# Designing a minibinder against the acetylase RimI

This site on RimI, the bacterial acetylase of ribosomal protein S18, poses a mixed chemical problem. It combines helices with a stretch of β-strand, and hydrophobic side chains with charged ones. A binder has to cover the greasy surfaces without leaving polar groups short of partners.

Target sequence: MSGNPAAVTLEIVDFEDHRAARLRDLLTDELLARYATAEEPHLSEAAQKALSVPPQDFIANVLVLNTVGEAIGHGALRRLNGEWEVKRVISDPAARGMGAATVLMAELERIAASAGARRVILQTGGKQPEAEAFYRKLGYRQIPTYPPYEHSIPSSICFAKELQPMEDRLPSILGQE

Starting 67-residue minibinder: QKYPVTKNGYTIKAALDALYYLIEKLREAKANPKGKGAKEKIKKYKRQIRRLAKKFGFDLEEYKKDL

Here is the predicted structure of the unmutated complex.
Amino acid sequence: MSGNPAAVTLEIVDFEDHRAARLRDLLTDELLARYATAEEPHLSEAAQKALSVPPQDFIANVLVLNTVGEAIGHGALRRLNGEWEVKRVISDPAARGMGAATVLMAELERIAASAGARRVILQTGGKQPEAEAFYRKLGYRQIPTYPPYEHSIPSSICFAKELQPMEDRLPSILGQE
Amino acid sequence: QKYPVTKNGYTIKAALDALYYLIEKLREAKANPKGKGAKEKIKKYKRQIRRLAKKFGFDLEEYKKDL
């Protein structure tokens, strides 16, 4: 009686959760593979600093679990310069096509909205065209590059999505149209 | 906490968020009874809370004194 082929579960976890840490390490490896060269095998110091977030600055860390309980996706939420920023979004490549990233983004957006956010922002690199397409499909629109990425990672592509306040969502939730 | 994703796109967590919002609005209206339309707001929020609880199967026992 499964109605959805990607029957996933979401779990909010501590930053130190070992599954979350593994997925964040996987993201670091993928970034190095896209941006490093033989002459520059590491991200620049400025990029590393811009992408570094103290663990305590994350307000939420979310895992996506498959039907056997394996963590196949991760994303997090932090405050940045008065904004609500999504960070550390990664899906296991083997789980592509299961809708894991879409469900993850919806949950991060829900958490932000419940905390009072009017929008969510995020940054992605210029060598991640599949990420750009994904965010645009979810209704994100490009915005000017913002600090710290403006100068430290000039190839950054930044996005925002306006969130609907609870007052505007209530009729749909209650079934009052 | 673990949250299954429902067929209709809502999680139980999303419905609980709506409940907590309405409880807070109800309490605000009660705390300012001389406010414009306070009585009407209280009646509306109580009605919405009860409708939400019926739709999603919430037990309102912990909010009995608010209702």
């Amino acid at each position: 009686m499964s109605g959805n082929p990607a029957a996933v579960t979401l779990e909010i976890v501590d930053f130190e959760d070992h599954r979350a840490a593994r997925l964040r390490d996987l993201l670091t490896d993928e970034l190095l593979a896209r941006y490093a060269t033989a002459e520059e095998p590491h991200l620049s110091e400025a990029a590393q600093k811009a992408l570094s977030v103290p663990p305590q600055d994350f307000i939420a860390n979310v895992l996506v679990l498959n039907t056997v309980g394996e963590a196949i996706g991760h994303g997090a939420l932090r405050r940045l310069n008065g904004e609500w920023e999504v960070k550390r979004v990664i899906s296991d490549p083997a789980a592509r096509g299961m809708g894991a990233a879409t469900v993850l983004m919806a949950e991060l957006e829900r958490i932000a909205a419940s905390a009072g956010a009017r929008r969510v922002i995020l940054q992605t690199g210029g060598k991640q065209p599949e990420a750009e397409a994904f965010y645009r499909k979810l209704g994100y629109r490009q915005i000017p590059t913002y600090p710290p990425y403006e100068h430290s990672i000039p190839s950054s592509i930044c996005f925002a999505k306006e969130l609907q306040p609870m007052e505007d969502r209530l009729p749909s939730i209650l079934g009052q149209e | 906490q673990k949250y299954p994703v429902t067929k209709n796109g809502y999680t139980i967590k999303a419905a609980l968020d709506a409940l907590y919002y309405l409880i807070e609005k109800l309490r605000e209206a009660k705390a300012n009874p001389k406010g414009k339309g306070a009585k009407e707001k209280i009646k509306k929020y109580k009605r919405q809370i009860r409708r939400l609880a019926k739709k999603f199967g919430f037990d309102l026992e912990e909010y009995k004194k608010d209702l």

All structures and binding effects described here come from computation rather than experiment. Each trial changes the binder's parent sequence, the best design so far, and is compared with it.

## Trial 1: A18L

Problem: What happens when alanine in helix 1 grows into leucine?

Solution: The variant scores below the parent sequence. A18 rests against the target's M166 and I173, whereas the leucine variant has no reliable placement. There is probably too little room for the larger side chain.

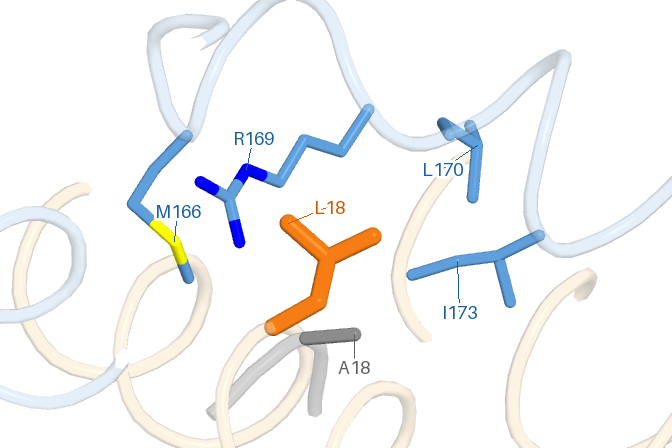
A18L (old side chain gray, new orange) beside target residues M166, R169, L170 and I173 (blue). Each close-up shows one of several predicted models, with close polar atoms joined by dashes; a bond that most other predictions lack is treated as absent in the text.

## Trial 2: Y21G

Problem: What does replacing a helix 1 tyrosine with glycine do?

Solution: Predicted binding is greatly reduced. Y21 lies against the target's M166, E167 and L170 and hydrogen-bonds to E167. Glycine offers neither ring nor hydroxyl and may also loosen the helix. No trustworthy complex emerges.

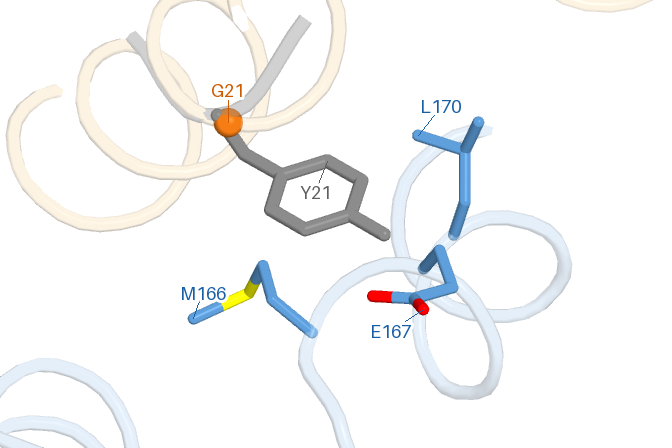
Y21G with target residues M166, E167 and L170.

## Trial 3: K13P and K55A

Problem: How does the binder respond to proline in helix 1 and alanine in helix 2, each replacing lysine?

Solution: Predicted binding is essentially unchanged, and the parent sequence stays. P13 touches the target's R110 as K13 does. A55 loses lysine's hydrogen bond to the target's I173 backbone and its contact with L174, while the binder's F56 leaves I173. These contacts may be dispensable, or the changes may offset each other.

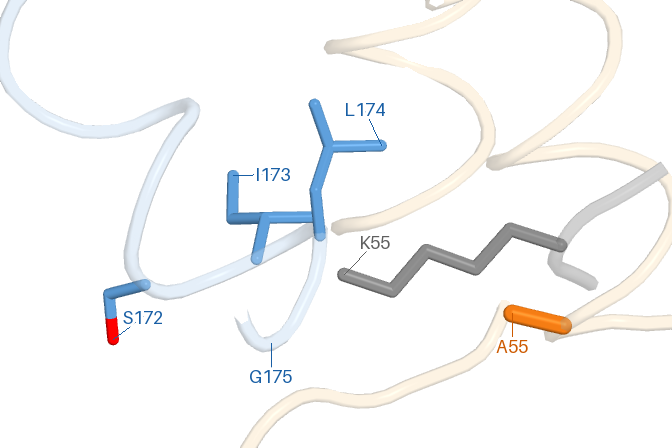
K55A with target residues S172, I173, L174 and G175.

## Trial 4: Y10H and L52I

Problem: What follows from a smaller ring in the loop and a leucine isomer in helix 2?

Solution: The modelled interface improves greatly, and both changes enter the parent sequence. Like tyrosine, H10 hydrogen-bonds to the target's S172 and touches I173, but it also nestles against S172. I52 keeps leucine's contact with the target's L174. The compact ring may fit better, though this trial cannot divide the credit.

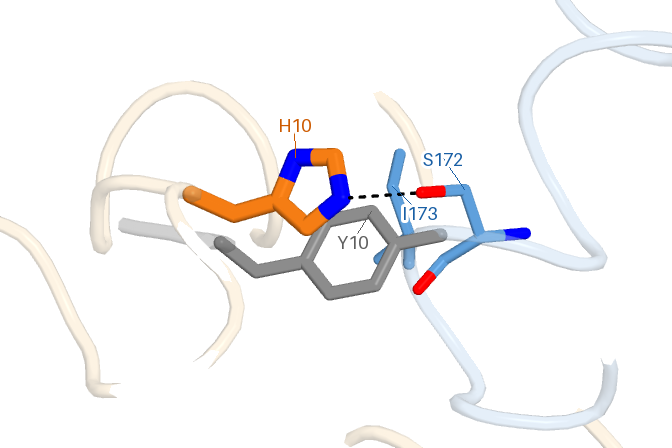
Y10H with target residues S172 and I173.

## Trial 5: K13L

Problem: How does leucine compare with lysine at position 13 in helix 1?

Solution: It scores far below the parent sequence. K13 leans on the target's R110, while L13 only grazes L10, E107 and R110. The binder's Y3 also loses contact with the target's I12, suggesting that the disturbance spreads.

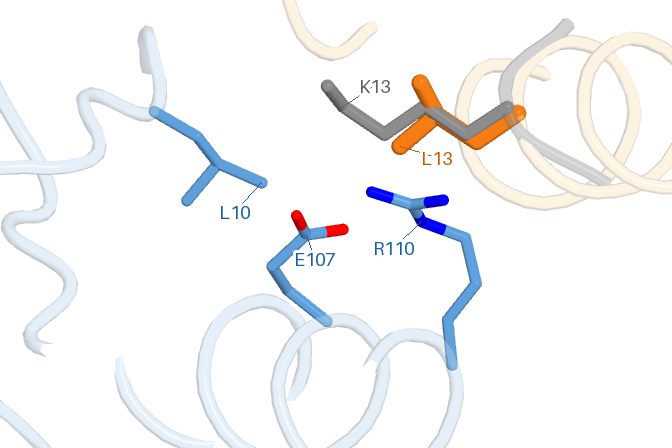
K13L with target residues L10, E107 and R110, the old binder overlaid on the new pose.

## Trial 6: Y3A and A14S

Problem: What comes of trimming a loop tyrosine while adding a hydroxyl to helix 1?

Solution: The modelled interface deteriorates sharply, leaving no dependable pose. In the parent sequence, Y3 pairs its backbone with the target's L10, touches L10, I12 and E107, and hydrogen-bonds to E107. A14 merely brushes the target's R110 and I173. Losing the ring is the likelier cause, but serine could contribute.

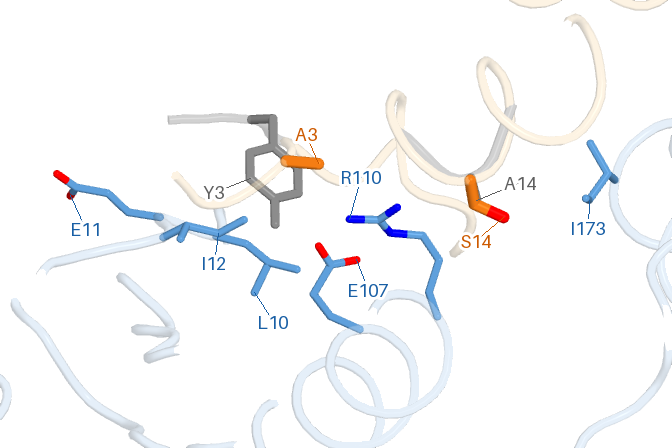
Y3A and A14S, overlaid on the earlier pose, with target residues L10, E11, I12, E107, R110 and I173.

## Trial 7: K7P

Problem: What is the effect of proline at loop position 7?

Solution: The modelled interaction gets much weaker, and the binder's placement becomes uncertain. K7 has no lasting target contact, so lost contacts cannot explain this. Proline restricts the backbone and lacks an amide hydrogen, which may distort the loop.

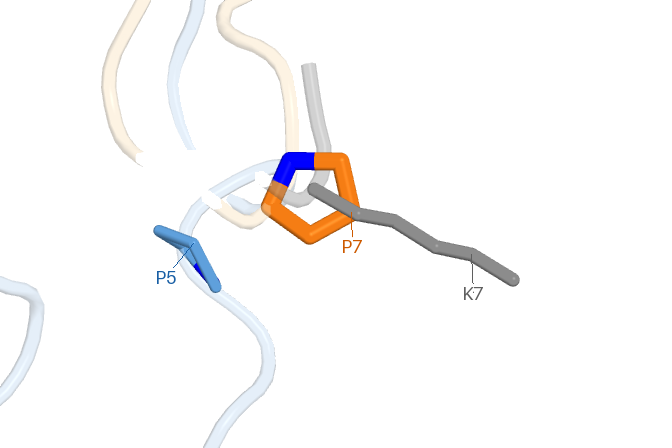
K7P with target residue P5.

## Trial 8: H10Y and T11V

Problem: How does the loop fare with tyrosine restored and the adjacent threonine turned into valine?

Solution: Predicted binding is heavily reduced, with no credible pose. The pair removes H10, which hydrogen-bonds to the target's S172 and touches I173, and the hydroxyl of T11, a residue that skims the target's L10, E107 and R110. This fits a preference for histidine, but valine may share the blame.

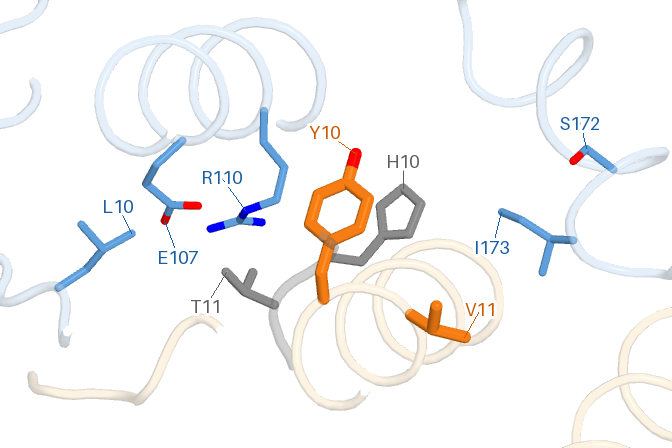
H10Y and T11V with target residues L10, E107, R110, S172 and I173.

## Trial 9: K13E and F56W

Problem: What do a charge reversal in helix 1 and a larger ring in helix 2 do together?

Solution: The variant scores far below the parent sequence and cannot be placed reliably. Originally, K13 meets the target's R110 and F56 meets I173. Glutamate could pair with R110 but might be repelled by the target's E107, and tryptophan may be too bulky. Their effects cannot be separated.

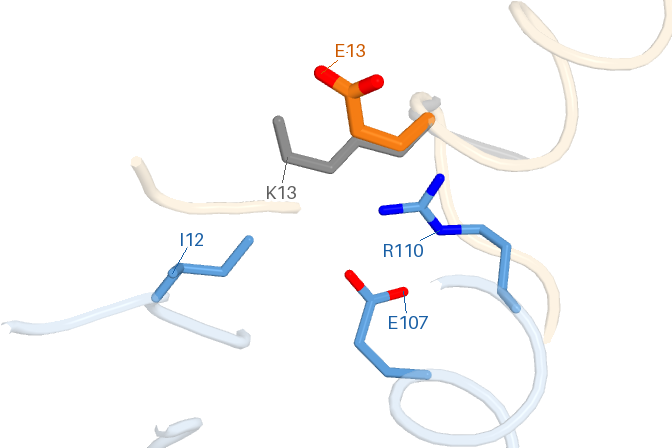
K13E with target residues I12, E107 and R110.

## Trial 10: N8D

Problem: What happens when a loop amide becomes a carboxylate?

Solution: Predicted binding is improved, and D8 joins the parent sequence. N8 has no persistent target contact, and D8 just brushes the target's S172. So faint a contact explains little; aspartate may instead steady the loop or complement the binder's many lysines.

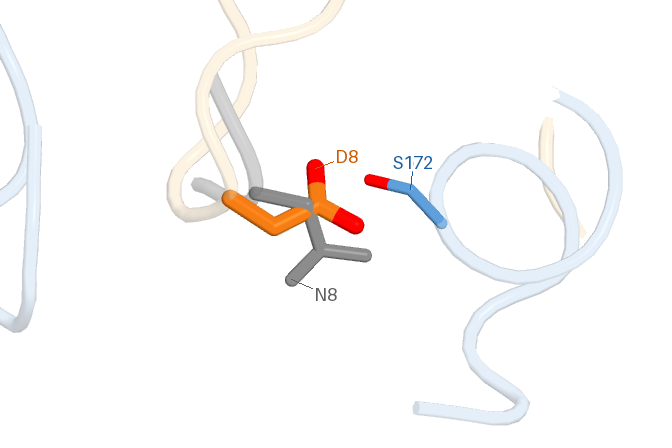
N8D with target residue S172.

## Trial 11: K13L

Problem: How does leucine at position 13 fare with D8 present?

Solution: The modelled interaction again gets much weaker. This time leucine keeps lysine's contact with the target's R110, so the contacts do not account for the loss. Since proline is tolerated alongside K55A, a simple need for positive charge is doubtful too.

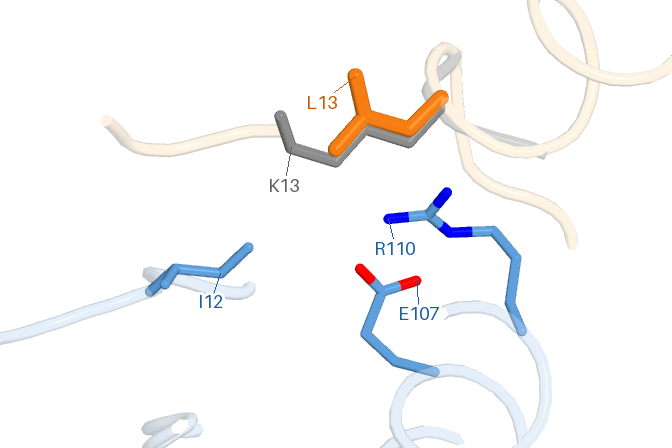
K13L with target residues I12, E107 and R110.

## Trial 12: P4L

Problem: What does exchanging a loop proline for leucine do?

Solution: The modelled interface deteriorates severely, and no convincing pose remains. P4 only lightly touches the target's V8 and T9. Its rigid ring may matter more for holding the neighbouring binder backbone against the target's strand.

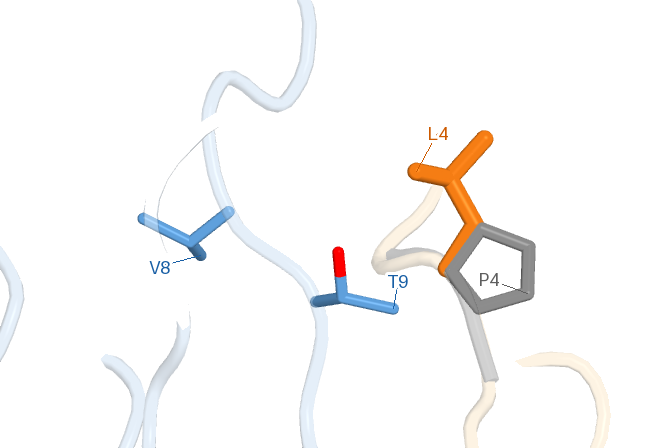
P4L with target residues V8 and T9.

## Trial 13: I52K

Problem: How does lysine behave at position 52 in helix 2?

Solution: Predicted binding is drastically reduced. I52 sits against the target's I173 and L174, while the lysine variant has no well-defined placement. Burying a charge against these hydrophobic side chains is probably costly.

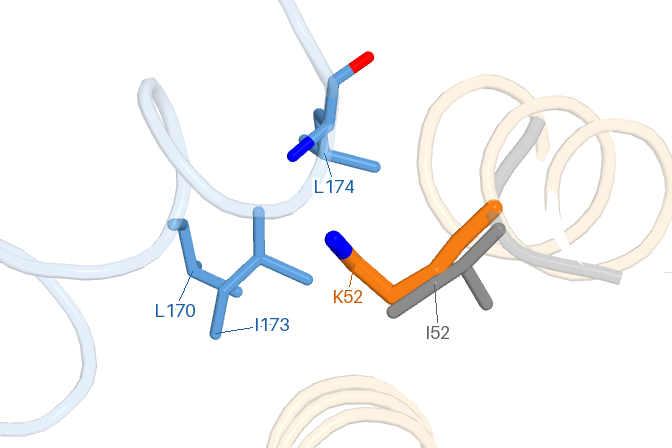
I52K, overlaid on the earlier pose, with target residues L170, I173 and L174.

## Trial 14: I52L

Problem: What happens when position 52 returns to leucine?

Solution: The modelled interaction gets stronger, and L52 is carried forward. Leucine touches the target's L174 but gives up isoleucine's contact with I173, while the binder's R51 gains a hydrogen bond to the target's G175 backbone. Leucine suits helices better and may help position R51. This suggests that Y10H drives the gain in trial 4.

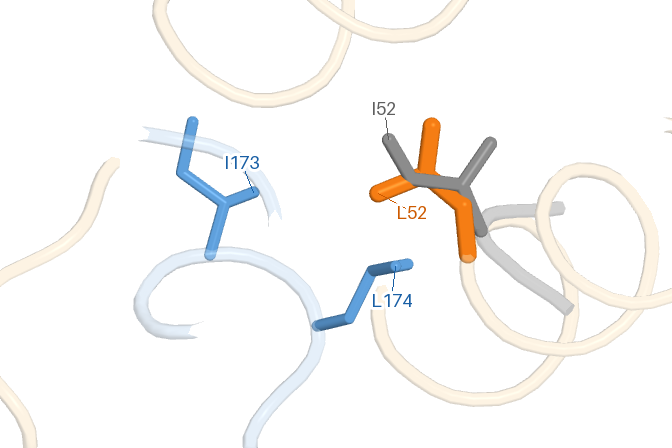
I52L with target residues I173 and L174.

## Trial 15: K2H and L22I

Problem: What results from histidine near the N-terminus and isoleucine in helix 1?

Solution: The pair scores far below the parent sequence. H2 keeps lysine's contacts with the target's E11 and L65, and also touches and hydrogen-bonds to T9. I22, like leucine, meets the target's L170. However, the binder's Y3 loses the target's I12. A shifted loop, lost charge near E11 or a less stable helix could each be responsible.

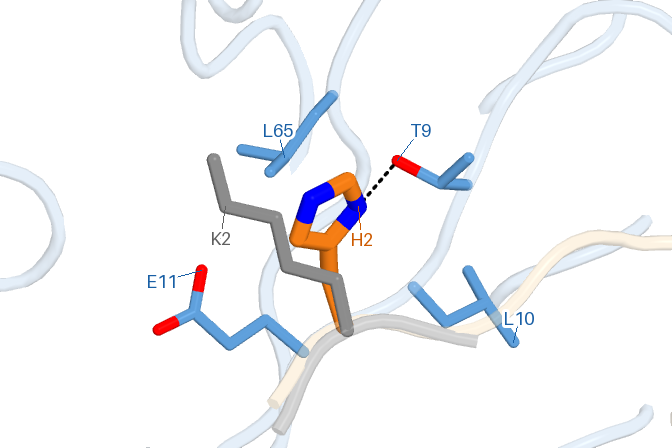
K2H with target residues T9, L10, E11 and L65.

## Trial 16: A14E

Problem: What does glutamate do at position 14 in helix 1?

Solution: Predicted binding is about the same, so alanine stays. A14 grazes the target's R110 and I173, whereas E14 rests against R110 without forming a salt bridge. The firmer contact may only repay the cost of shielding a charge from water.

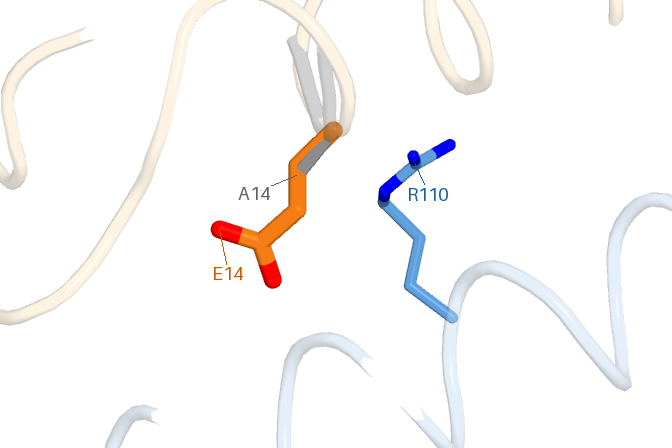
A14E with target residue R110.

## The resulting design

The best design comes from trial 14 and differs from the start by N8D and Y10H. It scores far above the starting binder, and its interface is predicted with confidence.

Final sequence: QKYPVTKDGHTIKAALDALYYLIEKLREAKANPKGKGAKEKIKKYKRQIRRLAKKFGFDLEEYKKDL

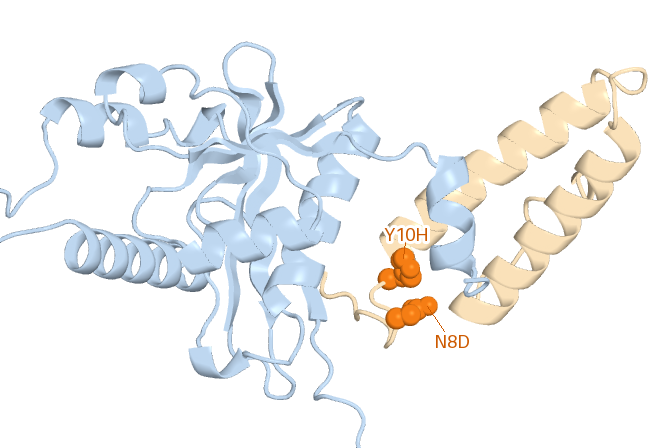
The final complex, with the target pale blue, the binder pale orange and the changed side chains as orange spheres.

## What this target wants

The predictions favor a binder that grips two regions. At the target's strand and adjoining loop, the binder's Y3 and V5 form backbone hydrogen bonds with L10 and V8, and tyrosine also reaches the target's E107. Nearby, the binder's K13 and D17 meet the target's R110, with D17 forming a salt bridge.

Around the target's helix from M166 to L174, the predictions favor small A18, aromatic Y21 and hydrophobic L52, supported by L22 and F56. The binder's H10 and R51 add hydrogen bonds to the target's S172 and to its L174 and G175 backbone, respectively. The binder's loop does best with P4, K7 and D8.

The changes to avoid, on these predictions, are leucine at binder positions 4, 13 or 18, proline at 7, glycine at 21 and lysine at 52.